A tryptophan at the very end of the target chain marked one side of the site, beside an open strand edge rich in isoleucine. The target was the anaerobic ribonucleoside-triphosphate reductase-activating protein from Anaerolinea, possibly a single domain of it, and the design was a 66-residue minibinder. All structures and binding outcomes here were computational estimates, and none was measured.

Target sequence: MNTYKVPELRIHAILPESVANGPGKRTVIWVQGCSLGCAGCFNPQTHSFHQGTRVNPLELAQEILSQQTSIEGITLTGGEPLFQIEALESLLSTLRANSSLSVILLTGFEWDEIFRLQGDRLFPYVDVIISGRFIKEKRLAQSFIGSANKEFHFLTTRYSLSDFQDVPVCEITISPEGNTFITGIDPLAW

Starting binder: SDEEEIKEALKGFIPAKLFMEMMRKHPRLVAEVEKREGVSLRVAVGREDLEEVKPYVEELVELLRQ

Predicted complex (target, then binder):
Amino acid sequence: MNTYKVPELRIHAILPESVANGPGKRTVIWVQGCSLGCAGCFNPQTHSFHQGTRVNPLELAQEILSQQTSIEGITLTGGEPLFQIEALESLLSTLRANSSLSVILLTGFEWDEIFRLQGDRLFPYVDVIISGRFIKEKRLAQSFIGSANKEFHFLTTRYSLSDFQDVPVCEITISPEGNTFITGIDPLAW
Amino acid sequence: SDEEEIKEALKGFIPAKLFMEMMRKHPRLVAEVEKREGVSLRVAVGREDLEEVKPYVEELVELLRQ
């Protein structure tokens, strides 16, 4: 059988295990590239479409599957995941076919915009979508929501809103050299 | 018991006392210690502990850099 070539996924960063980026312990993937222009965005370093690392989404899926006993699922965020729908479809369909890992997707697009982008192609492989642009004037760092206008869309019964209420607001990794990597819904408060 | 496991993982880590004090004063913190190429610390913080934990983290970083 010939291996079909799939579009590469452009990644800003991967954190293999986090407890502050959704329910339970999760692999977090920050994709690279966003043109939404939200004022006060937490992740301005993810905006360039020319930075980051290109990876094969099928190889990334295998790496995640090799660690599936240590995590509950994955969280997709970063720049804007919906600019890379085809690559994400390859990643997520592989994960869903080969595991019970849950999938949470954060997007700056509003619910109706997701359909215009054909982002509903991902819906069979996602448990929760958190949609909506970050709006500084509606700041809310609570229950895994960065601003009050964001909306939860539960595509499966895996989670409900209560599963997000006690997610820590911040997670700090301190390297042996004293460098920090800070994530969560309020990472800029440091 | 968790305290004992963390103490063992922190043997030889210079700021261990400060890290353990932070954990004792803030028992709702979730922490992980990794010893691969030195000691890496990961700490997940709830909203109610954030302001009190910040100075501990800043001091830990300062000790590790100098």

In the starting model, binder residues 41 to 45 formed a strand paired with target Val169 to Ile174. The binder's last helix lay across target Trp190, Ile174 and Gly178. This design was the first baseline, the running best from which each variant was made and against which it was compared.

Trial 1 was L41I+A44L+L64M. In the binder strand, Leu41 had hydrogen-bonded through its backbone to target Ile174, and Ala44 had rested on target Pro168 and Glu171. Helix residue Leu64 had met target Gly178. The variant was expected to be a far weaker binder and could not be placed reliably. Leucine may have crowded the space at 44, though the changes could not be separated.

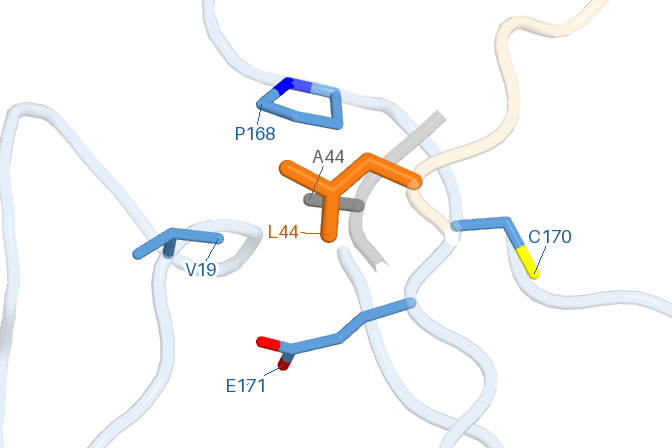
A44L near target Val19, Pro168, Cys170 and Glu171, with the old side chain gray, the new one orange and target residues blue. Throughout, dashed lines are the polar contacts of just the one model drawn; the text counts only contacts that most of the models share.

Trial 2, L41I+R47D+K54I, altered strand residue Leu41 and the near end of the last helix, where Arg47 and Lys54 had hydrogen-bonded to the backbones of target Ala141 and Ala189, respectively. A weaker binder was predicted. Ile41 kept the strand pairing, Asp47 still touched target Ala141 and Val169, and Ile54 lay on target Trp190. Both helix hydrogen bonds were gone, however, and losing those long donor side chains plausibly contributed.

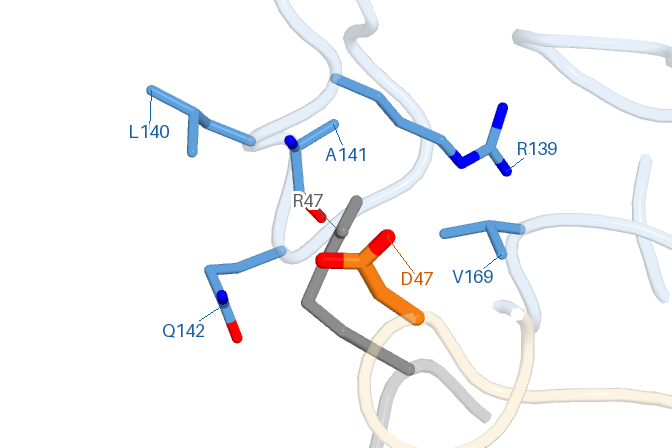
R47D beside target Arg139 to Gln142 and Val169.

Trial 3 made G38A+V57I. Binder Gly38, in a loop, had grazed target Pro176, while helix residue Val57 had leaned on target Trp190. Predicted binding was about unchanged, so the baseline stayed. Ala38 made no lasting contact. Ile57 moved onto target Ile174 as binder Leu60 left it, which suggested an even exchange of hydrophobic contacts.

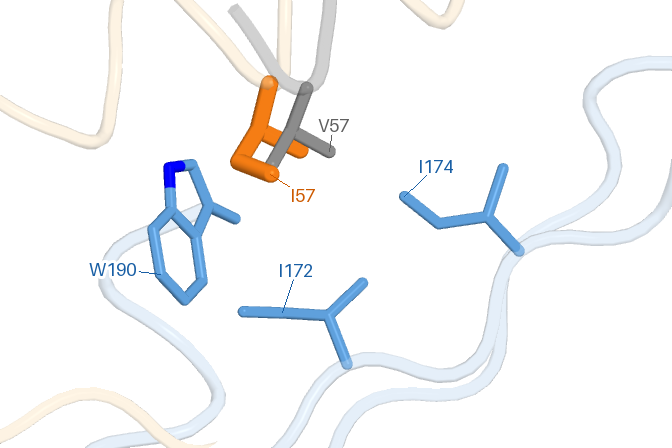
V57I among target Ile172, Ile174 and Trp190.

Trial 4 combined A44F+L64F+R65K. Binder Ala44 had faced target Pro168 and Glu171, and Leu64 and Arg65 had covered target Gly178, the arginine hydrogen-bonding to its backbone. This design was expected to be a much weaker binder, with no dependable model of the complex. Aromatic rings may have been too bulky so close to the target's main chain.

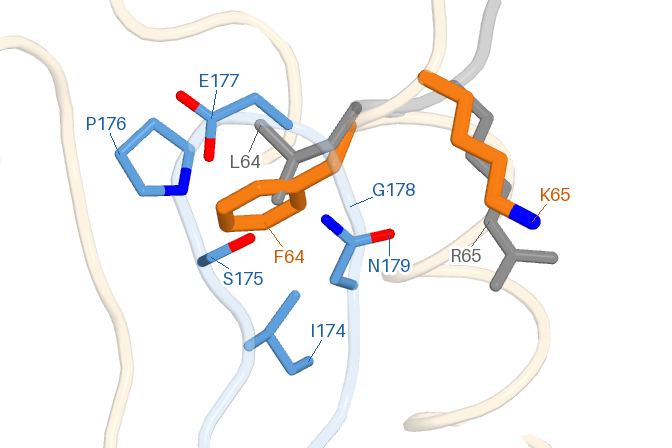
L64F and R65K alongside target Ile174 to Asn179.

In trial 5, E32N+V43F, binder helix residue Glu32 had sat near the like-charged target Glu17, and Val43 had paired its backbone with target Ile172. The variant was expected to be neither a stronger nor a weaker binder and was not kept. Asn32 removed the repulsion, while Phe43 preserved the pairing and added side-chain contact with Ile172. Binder Lys54 lost its bond to target Ala189, perhaps offsetting these gains.

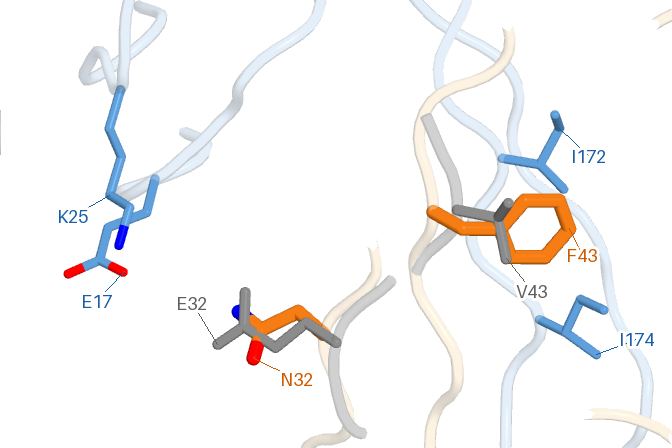
V43F and E32N with target Glu17, Lys25, Ile172 and Ile174.

Trial 6 was E32R+L41Q+L50E, replacing the binder's glutamate near target Glu17, its strand partner for target Ile174, and a helix leucine on target Trp190. The prediction was for a far weaker binder, whose position remained uncertain. Arginine might have suited Glu17, but replacing hydrophobic leucines with polar residues probably cost more, whether at the interface or within the binder's fold.

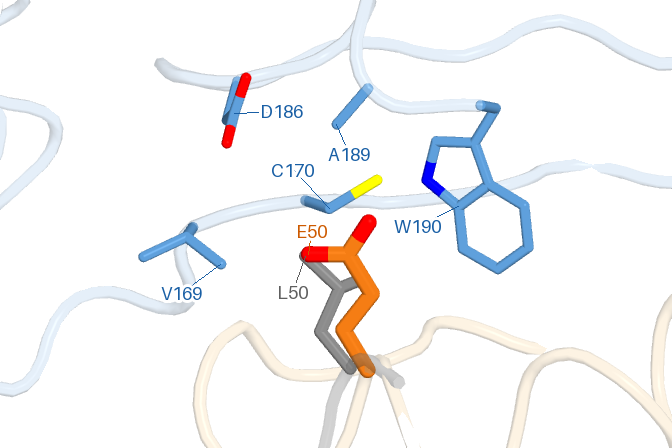
L50E, laid onto the earlier design's pose, near target Val169, Cys170, Asp186, Ala189 and Trp190.

Trial 7 introduced L41A+Y56F. Binder Leu41 had paired with target Ile174, whereas Tyr56, in the last helix, had no regular target contact. A much weaker binder was expected, and no trustworthy arrangement emerged. The contacts did not explain this, since alanine can make the same backbone bond as leucine.

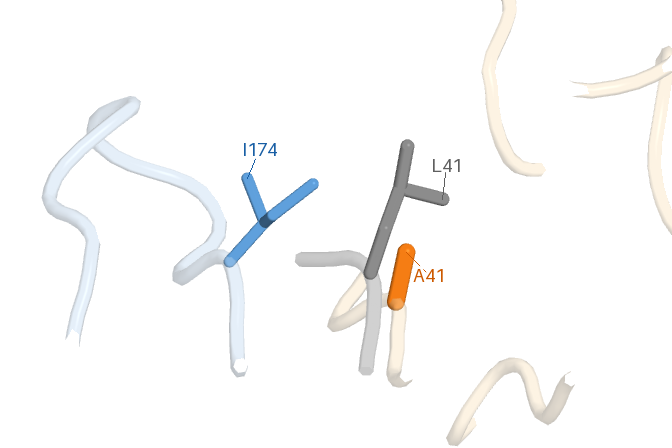
L41A opposite target Ile174.

Trial 8, V39P+G46W, changed the loops flanking the binder strand. Val39 had brushed target Ile174 to Pro176, and Gly46 had only skimmed target Pro168 and Val169. The variant was expected to be a stronger binder and became the baseline. Trp46 lay against Pro168 and hydrogen-bonded to target Asp166, while Pro39 stayed in light contact with Pro176. Binder Arg42 also gained a bond to the backbone of target Glu17. An indole ring suits the face of a proline, and Pro39 may have stiffened its loop, so either change could have helped.

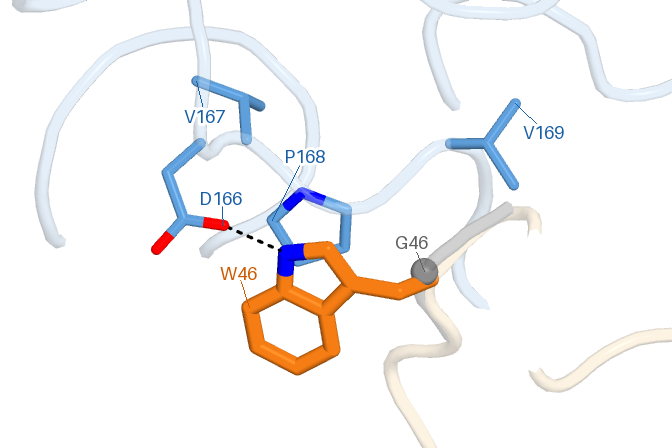
G46W beside target Asp166, Val167, Pro168 and Val169.

Trial 9 tested A9I+K11Y+R36S in the binder's first and third helices. Ala9 had just reached target Pro176, Lys11 had no consistent partner, and Arg36 had grazed target Pro16 and Gln67. Expected binding stayed about level, and the baseline was retained. Tyr11 settled on Pro176, Ile9 remained marginal and Ser36 lost touch with the target. These peripheral contacts apparently made little net difference.

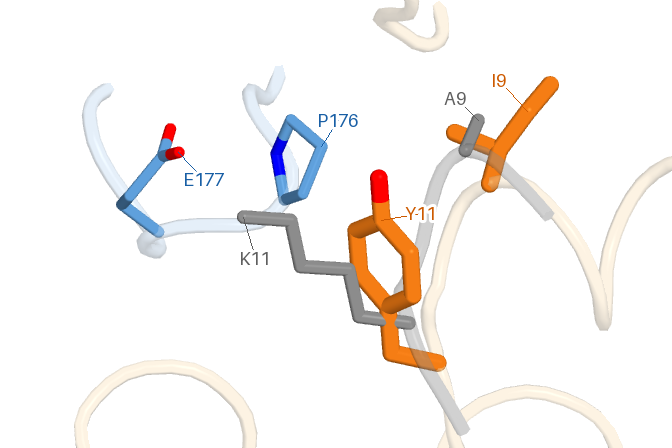
K11Y and A9I near target Pro176 and Glu177.

Trial 10 was R36L+V43K+V61N. Binder Arg36 had lightly met target Pro16 and Gln67, strand residue Val43 had paired with target Ile172, and helix residue Val61 had rested on target Gly178. The result was predicted to be a far weaker binder and had no reliable placement. A charge beside Ile172 and an amide in place of Val61 probably fitted this largely nonpolar surface poorly.

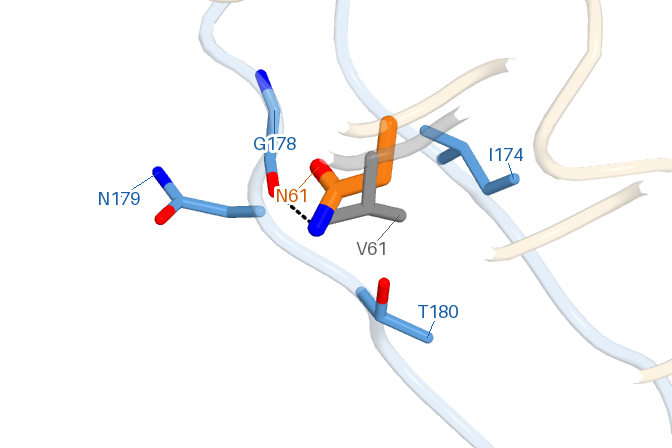
V61N with target Ile174, Gly178, Asn179 and Thr180.

Trial 11 brought together E34M+L41A+L64A. Binder Glu34, in the third helix, had made no persistent contact, Leu41 had paired with target Ile174, and Leu64 had covered target Gly178. A stronger binder was expected, and all three changes were carried forward. Met34 spread over target Ile174, Ser175 and Pro176. Ala41 kept the backbone bond, and Ala64 only brushed the nearby turn. Binder Phe13 gained contact with target Ser18, Val19 and Lys25, while binder Glu32 left both its repulsion with Glu17 and its salt bridge with Lys25. The alanines may have made room for the flexible, nonpolar methionine. Since L41A also featured in trial 7, its effect seemed to depend on the surrounding residues.

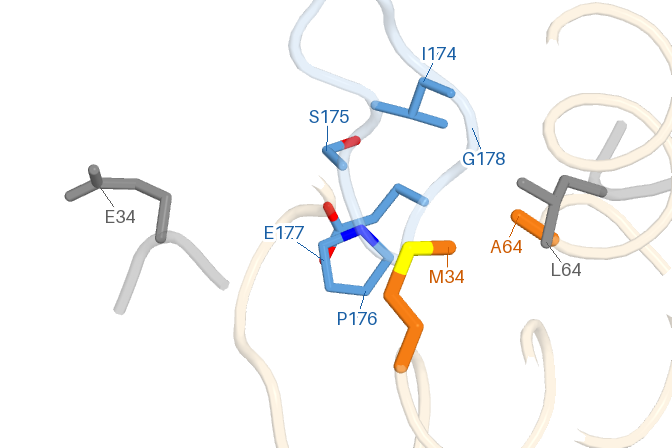
L64A and E34M around target Ile174 to Gly178.

Trial 12, A41L+A44S, restored leucine where binder Ala41 had paired with target Ile174 and added a hydroxyl where Ala44 had touched target Pro168. This variant was expected to be a far weaker binder. Both contacts survived, but binder Phe13 left target Ser18, Val19 and Lys25 for Pro176. Leucine may have disturbed the packing around Met34, or serine may have been ill suited to the nonpolar proline.

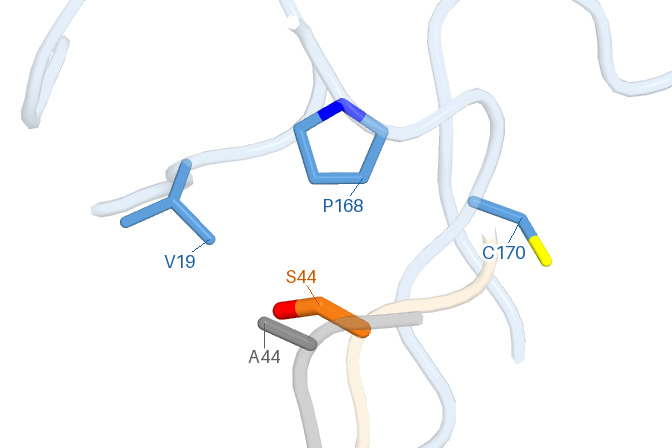
A44S near target Val19, Pro168 and Cys170.

Trial 13 made A44T+K54E+R65E. Binder Ala44 had touched target Pro168, while Lys54 and Arg65 had hydrogen-bonded to the backbones of target Ala189 and Gly178, respectively. The models pointed to a weaker binder. Thr44 still met Pro168 and Glu54 lay against target Leu140 and Trp190, but Glu65 hardly reached the target. Glutamate cannot donate to a backbone carbonyl, which likely explained why both bonds vanished. Binder Met34 also slipped off target Ile174 and Ser175, and Arg42 lost its salt bridge with target Glu17.

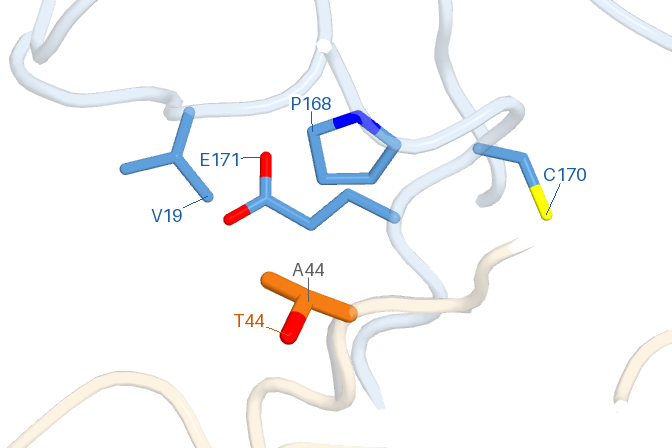
A44T beside target Val19, Pro168, Cys170 and Glu171.

Trial 14 was R42Y+V43A+R47M. In the binder strand, Arg42 had formed that salt bridge and Val43 had paired with target Ile172. Just beyond them, Arg47 had grazed target Val169. A much weaker binder was expected. Tyr42 lay on target Thr173, Ala43 kept the backbone pairing, and Met47 met target Ala141 and Val169. These contacts probably failed to make up for the lost charge pair and the smaller side chain at 43.

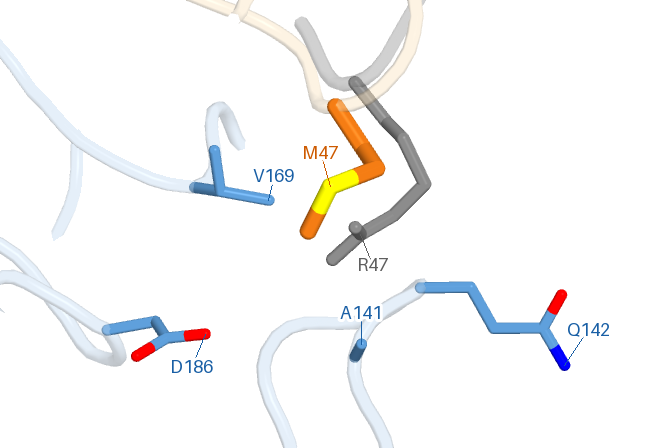
R47M among target Ala141, Gln142, Val169 and Asp186.

In trial 15, V43M+V57E, binder Val43 had paired with target Ile172, and Val57 had nestled among target Ile172, Ile174 and Trp190. The design was expected to be a far weaker binder. Met43 kept the pairing and touched both isoleucines, but Glu57 retained only Trp190. Binder Arg47 gained a salt bridge with target Asp186, while Val61 left target Gly178. With phenylalanine tolerated at 43 in trial 5, a charge in the hydrophobic cluster was the likelier cause.

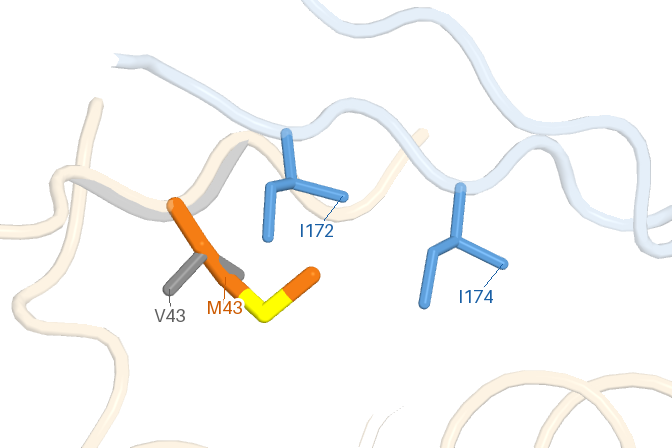
V43M against target Ile172 and Ile174.

The best design came from trial 11 and carried E34M+V39P+L41A+G46W+L64A. It was expected to be a far stronger binder than the starting design, and its interface was modelled with confidence.

Final binder: SDEEEIKEALKGFIPAKLFMEMMRKHPRLVAEVMKREGPSARVAVWREDLEEVKPYVEELVELARQ

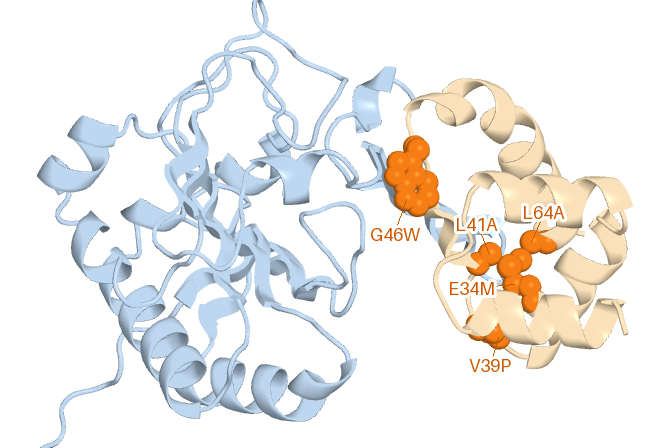
The whole final complex, with the target pale blue, the binder pale orange and side chains differing from the start as orange spheres.

The predictions favored a binder strand whose positions 41, 43 and 45 paired with target Val169 to Ile174, backed by hydrophobic Leu50, Val57 and Leu60 over the target's Ile172, Ile174 and Trp190 patch. At the ends of that strand, they favored Trp46 on target Pro168, and Met34 over target Ile174 to Pro176 together with alanines at 41 and 64. Binder Phe13 covered the target loop around Val19. Long basic side chains suited the rim, with Arg42 facing target Glu17, and Lys54 and Arg65 reaching the backbone at target Ala189 and Gly178.

The predictions disfavored variants with anything larger than alanine at 44, charged or polar replacements at 43, 50, 57 or 61, or no hydrogen-bond donors at 54 and 65. Every trial combined changes, so these preferences remained inferences about individual positions.